The target is a DUF4160 domain-containing protein from Burkholderiaceae.

Target sequence: MPTIIDRNGYRVLVRTADPRPAHVHVRGAGYEVVFLLNCPQGPLALREFKGNIPAARIRRLANEIETELAVMCAAWRKYHGRYY

Starting minibinder sequence: VKKEYVERVVAELKKRLGADSVEPLDDVEESDPNVILELTKDGKTVYFMVWLGGPHAKPDAVVARFRKQLAALQ

Folding the sequences together gives this model.
Amino acid sequence: MPTIIDRNGYRVLVRTADPRPAHVHVRGAGYEVVFLLNCPQGPLALREFKGNIPAARIRRLANEIETELAVMCAAWRKYHGRYY
Amino acid sequence: VKKEYVERVVAELKKRLGADSVEPLDDVEESDPNVILELTKDGKTVYFMVWLGGPHAKPDAVVARFRKQLAALQ
């Protein structure tokens, strides 16, 4: 499960066995959030979340990683070939 | 996130999609760049993030993205 972005407190992952459409898993202490990437232009969309994470934290995660959209889309394409 | 804009998106979602309820998941301030909406329809709950600025913030674009997200969940 390749880590695309490693930050203090969470990691952004592309799972190689997951189906389309393009998405990432964000894992932190006691939670996981899945964002659809909407490649190539974005914006991130919230697909699901689990664990103990307040909505304000989910919004902050999205804001922090949105600037890396190109990196995440390229990583998805590397492993999966197609966004959709 | 301007309150008036959020209210317009909520109204459009209810009107165009027949949602039973649409509510912000938490309180947000005007300086916040996005909001998460909780939508319920026919006993199902869907979350939708609305971003400020650019073409992604226009109500028609928001409704179009929301329809794509609903289709992907089926």
């Amino acid at each position: 499960m390749p880590t695309i972005i490693d930050r203090n407190g969470y990691r952004v992952l592309v799972r190689t066995a997951d189906p389309r459409p393009a998405h990432v898993h964000v894992r932190g202490a006691g939670y996981e959030v899945v964002f659809l990437l909407n490649c190539p232009q974005g914006p991130l969309a919230l697909r699901e979340f689990k664990g103990n994470i307040p909505a304000a934290r989910i919004r902050r995660l999205a804001n922090e990683i949105e600037t890396e959209l190109a990196v995440m889309c390229a990583a998805w394409r590397k492993y999966h070939g197609r966004y959709y | 996130v301007k309150k008036e804009y959020v209210e317009r998106v909520v109204a459009e979602l209810k009107k165009r999609l027949g949602a039973d309820s649409v509510e912000p998941l938490d309180d947000v301030e005007e300086s916040d760049p996005n909001v998460i909406l909780e939508l319920t329809k026919d006993g199902k709950t869907v979350y939708f993030m609305v971003w400020l600025g650019g073409p992604h913030a226009k109500p028609d674009a928001v409704v179009a993205r929301f329809r794509k997200q609903l289709a992907a969940l089926q």

All structures and outcomes here are computed predictions, and real binding may differ.

The first design changes the binder from N to Q at position 34 and M to G at position 49. Predicted affinity decreases sharply. Originally both strand residues rest against target R59, with position 49 also reaching target A62; the variant has no reliable pose. Glycine probably leaves a hollow, though either replacement could be responsible.

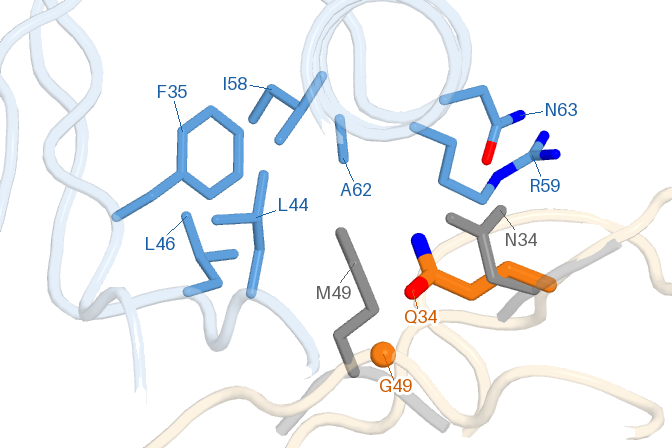
N to Q at position 34 and M to G at position 49, overlaid on the earlier pose, with old side chains gray, new ones orange and target residues, including R59 and A62, blue. Dashes in these pictures mark polar contacts in a single prediction; the text counts only contacts that most of the models share.

Replacing P with K at position 33 and W with L at position 51 is predicted to impair binding. The proline touches target N63, while the tryptophan covers target P43, A62, N63 and E66 and hydrogen-bonds to the L44 backbone. The new contacts are uncertain, but leucine's side chain is smaller and cannot donate that bond.

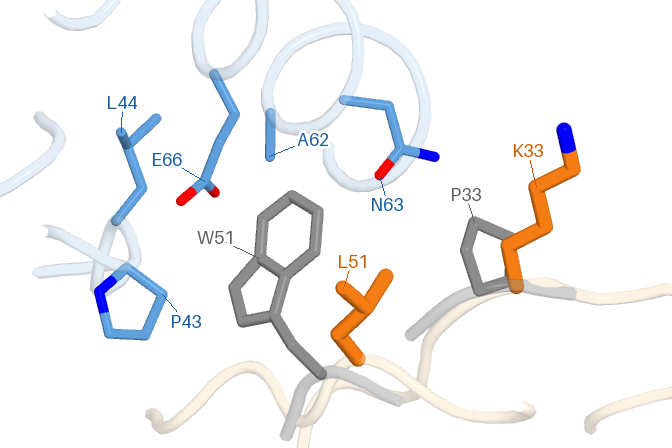
W to L at position 51 and P to K at position 33, near target P43, L44 and N63.

With L to T at position 25 and N to D at position 34, predicted affinity falls steeply. The original residues meet target A55 and R59, respectively, and the variant cannot be placed confidently. Threonine offers less nonpolar surface and aspartate lacks the amide's hydrogen-bond donor; either might matter.

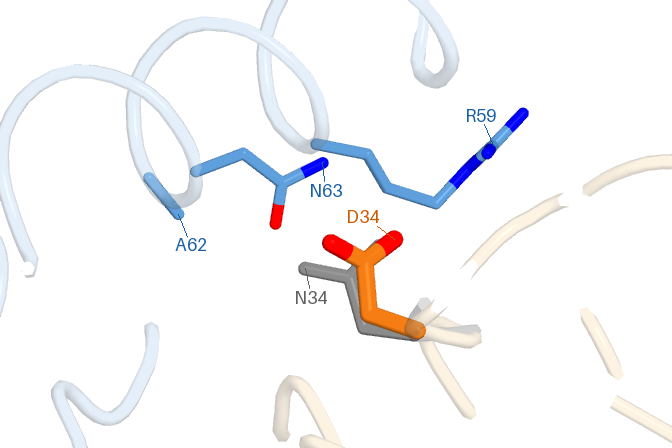
N to D at position 34, overlaid on the earlier pose beside target R59, A62 and N63.

Changing M to W at position 49 and W to R at position 51 is predicted to impair binding severely. Both original side chains lie against the target helix at A62, and no dependable pose emerges without them. Crowding at 49 and loss of the ring at 51 are both plausible causes.

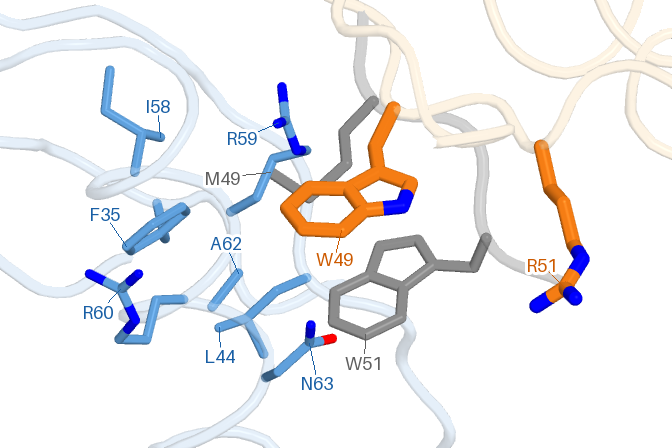
M to W at position 49 and W to R at position 51, near target L44, R59 and A62.

The next design carries E to D at position 30 and M to L at position 49. Predicted affinity increases, making this the working design. Position 30 has no steady target contact either way. Binder L49 keeps target A62 and trades R59 for A45, while binder N34 gains a backbone hydrogen bond to target R59 and binder W51 settles against target L44. Leucine may fit better here, although its effect is not isolated.

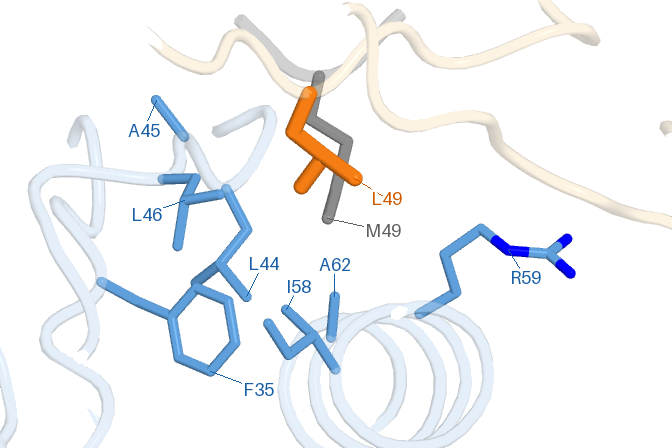
M to L at position 49, among target A45, L46, R59 and A62.

H to F at position 56 with R to G at position 65 leaves predicted affinity about the same. Both old residues touch target P43. Phenylalanine keeps that contact and adds target G42, while glycine loses it, so the effects may cancel. Neither replacement is kept.

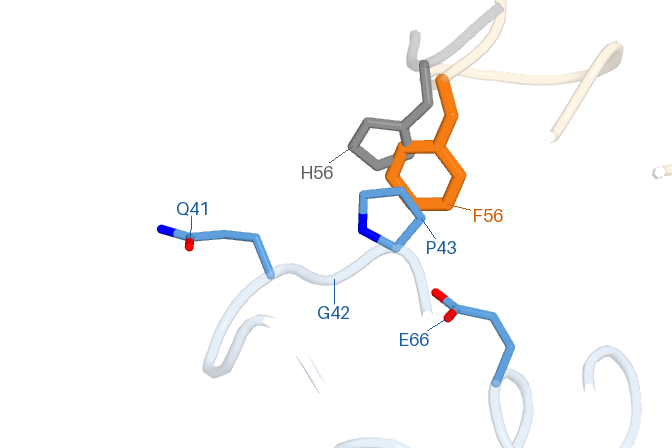
H to F at position 56, beside target G42 and P43.

After D to Q at position 26 and I to Y at position 36, predicted affinity decreases greatly. In the working design, the aspartate forms a salt bridge with target R59, and the isoleucine nestles among target L46, A55, I58 and R59. The variant's placement is uncertain, but glutamine removes the charge and tyrosine may be too large for that site.

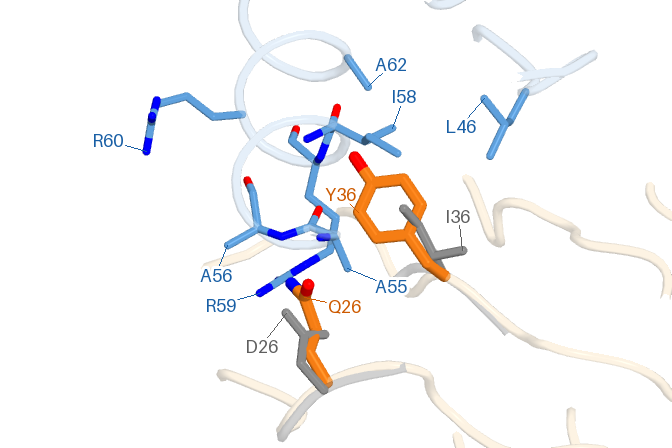
I to Y at position 36 and D to Q at position 26, overlaid on the earlier pose near target L46, I58 and R59.

A design with Y to W at position 47 and R to H at position 65 is predicted to bind about as well as the working design, and is set aside. The larger ring at 47 extends from target F49 to A55 and I58, and histidine still touches target P43. Binder I36 loses target L46, possibly offsetting the added surface.

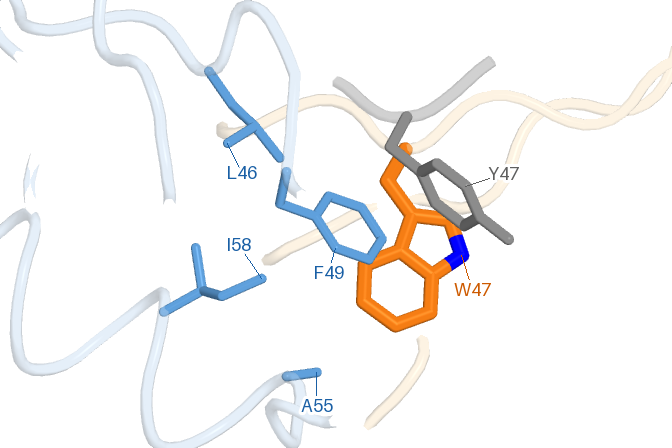
Y to W at position 47, with target F49, A55 and I58.

Replacing L with W at position 25 and P with Y at position 33 makes little difference to predicted affinity. Tryptophan keeps target A55 and adds F49 and I58, while tyrosine takes over proline's contact with target N63. At target R59, binder D32 loses its salt bridge and binder S31 gains a hydrogen bond. The working design stands.

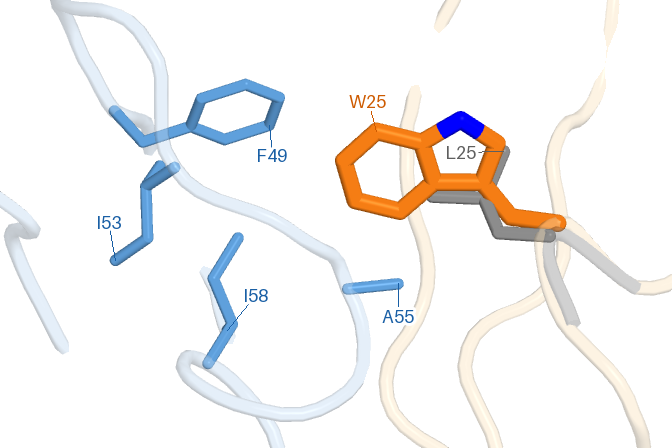
L to W at position 25, near target F49, A55 and I58.

With Y to M at position 47 alone, predicted affinity is essentially unchanged. Tyrosine lies against target F49, whereas methionine only grazes target L46 and F49. The aromatic contact therefore seems dispensable, though tyrosine stays.

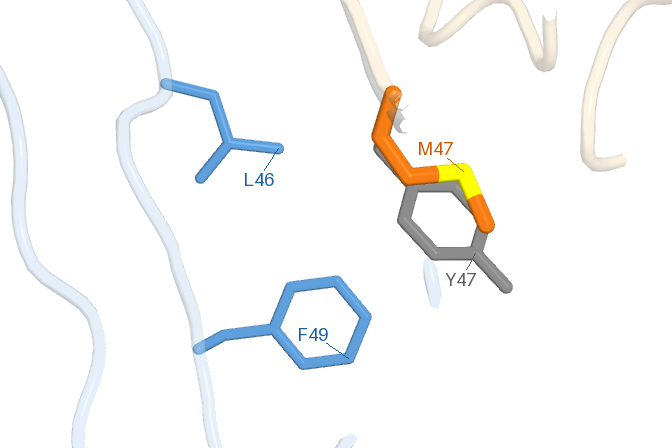
Y to M at position 47, beside target L46 and F49.

W to R at position 51, on its own, is predicted to impair binding severely. Tryptophan spans target P43 and L44 in a loop and A62, N63 and E66 in a helix; arginine yields no trustworthy pose. Even with target E66 nearby, a flexible positive side chain apparently cannot substitute for a broad ring that also donates a hydrogen bond.

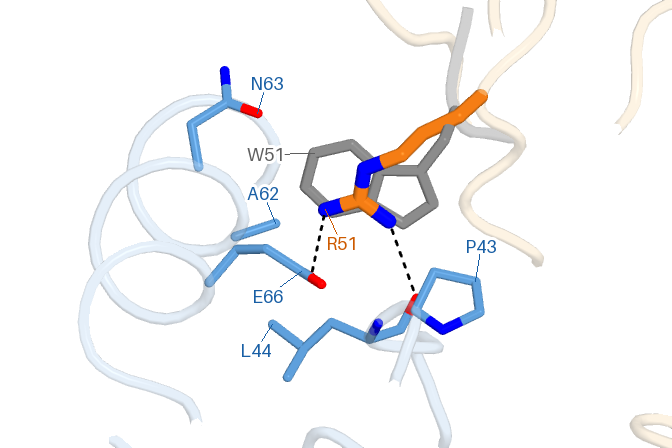
W to R at position 51, among target P43, L44, A62, N63 and E66.

Changing F to E at position 48 is predicted to improve binding, and the replacement joins the working design. Neither side chain at this strand position steadily touches the target. Elsewhere, binder D26, V28 and N34 gain contacts with target A55, R59 and N63, respectively, while binder N34 loses hydrogen bonds to target R59. These shifts do not clearly explain the gain.

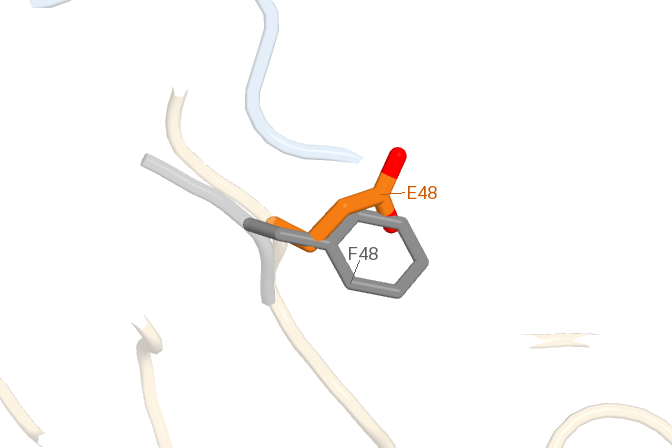
F to E at position 48, with no target residue close enough to show.

With N to L at position 34 and H to D at position 56, predicted affinity decreases. Leucine still leans on target R59 but cannot make asparagine's hydrogen bond to target N63, and aspartate gives up histidine's contact with target P43. Either loss could account for the decline.

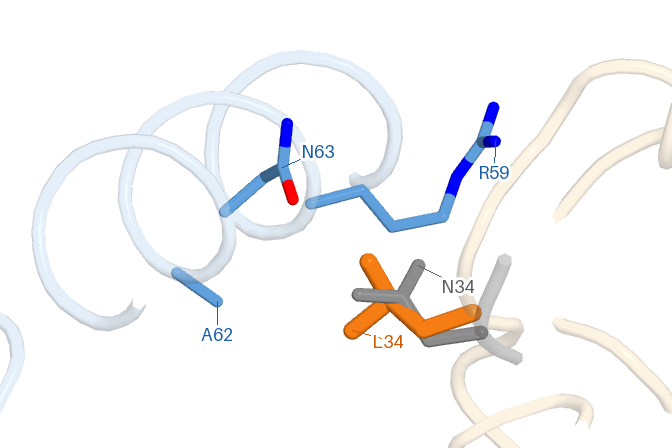
N to L at position 34, beside target R59, A62 and N63.

I to L at position 36 is predicted to impair binding. Both residues touch target I58 and R59, but leucine exchanges target L46 for A55. Since the two are equal in size and similarly hydrophobic, shape probably matters, and isoleucine's branching near the backbone also suits a strand.

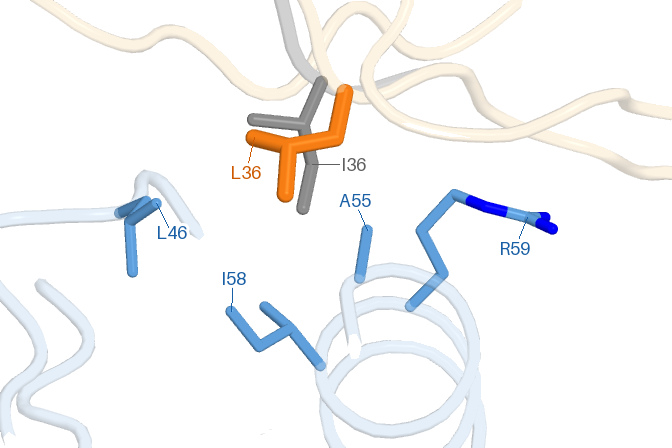
I to L at position 36, among target L46, A55, I58 and R59.

For V to M at position 1 with D to W at position 27, predicted affinity holds steady. Position 1 makes no lasting target contact. Tryptophan lies against target R59, which aspartate only brushes, but binder D26 and D32 lose their salt bridges to it. New hydrogen bonds from binder D32 and N34 may compensate. Neither replacement is carried forward.

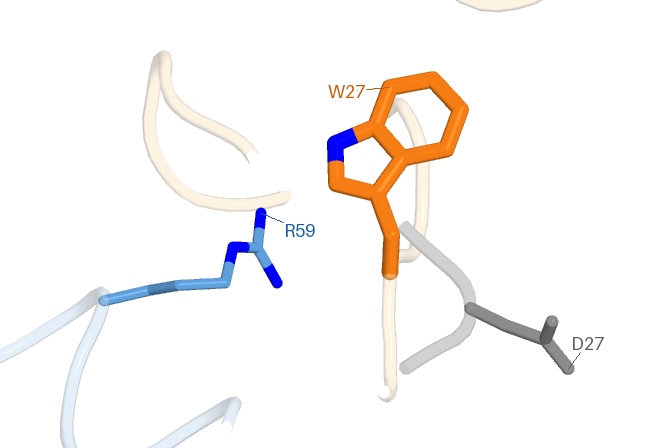
D to W at position 27, next to target R59.

Pairing V to M at position 1 with V to L at position 9 increases predicted affinity, and both enter the working design. Neither position steadily contacts the target before or after, yet binder D26 and D32 now press against target R59, and binder P33 regains target N63. Leucine in the first helix may adjust the binder's own packing, but it is not tested alone.

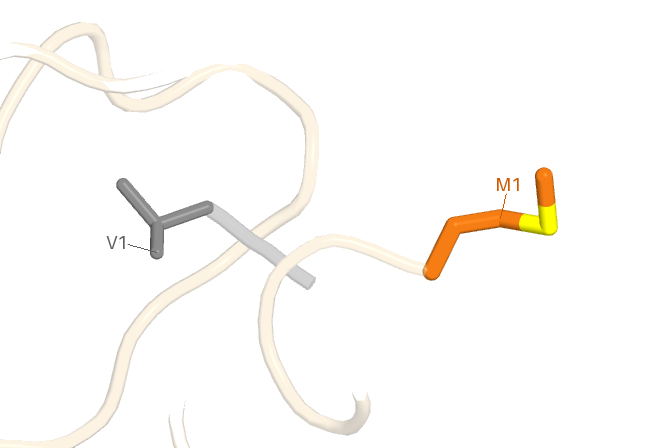
V to M at position 1, with the old binder overlaid on the new pose and no target residue close enough to show.

This design is the best of the series, with predicted affinity far above that of the start. It carries V to M at position 1, V to L at position 9, E to D at position 30, F to E at position 48 and M to L at position 49.

Final sequence: MKKEYVERLVAELKKRLGADSVEPLDDVEDSDPNVILELTKDGKTVYELVWLGGPHAKPDAVVARFRKQLAALQ

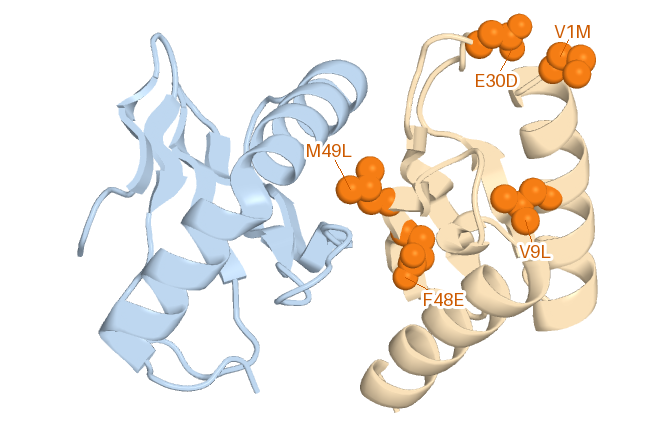
The whole final complex, with the target pale blue, the binder pale orange and side chains that differ from the start as orange spheres.

Against this target, the predictions favor two hydrophobic anchors on the binder's strands: W51, which covers target P43, A62, N63 and E66 and bonds to the L44 backbone, and I36, which fits among target L46, A55, I58 and R59. Around target R59 they favor polar partners, namely binder D26, D32 and N34. The salt bridges appear exchangeable for other contacts, whereas every design that replaces N34 has lower predicted affinity, though always alongside a second replacement. On the binder's third strand, glutamate is favored over phenylalanine at 48, and a medium nonpolar residue such as leucine seems to suit 49.

The predictions argue against arginine at binder position 51 and even leucine at 36. From paired replacements, they less certainly disfavor leucine at 51, tyrosine at 36, and glycine or tryptophan at 49. Larger aromatic residues at binder positions 25, 27, 33, 47 and 56 bring no predicted gain in the combinations tried.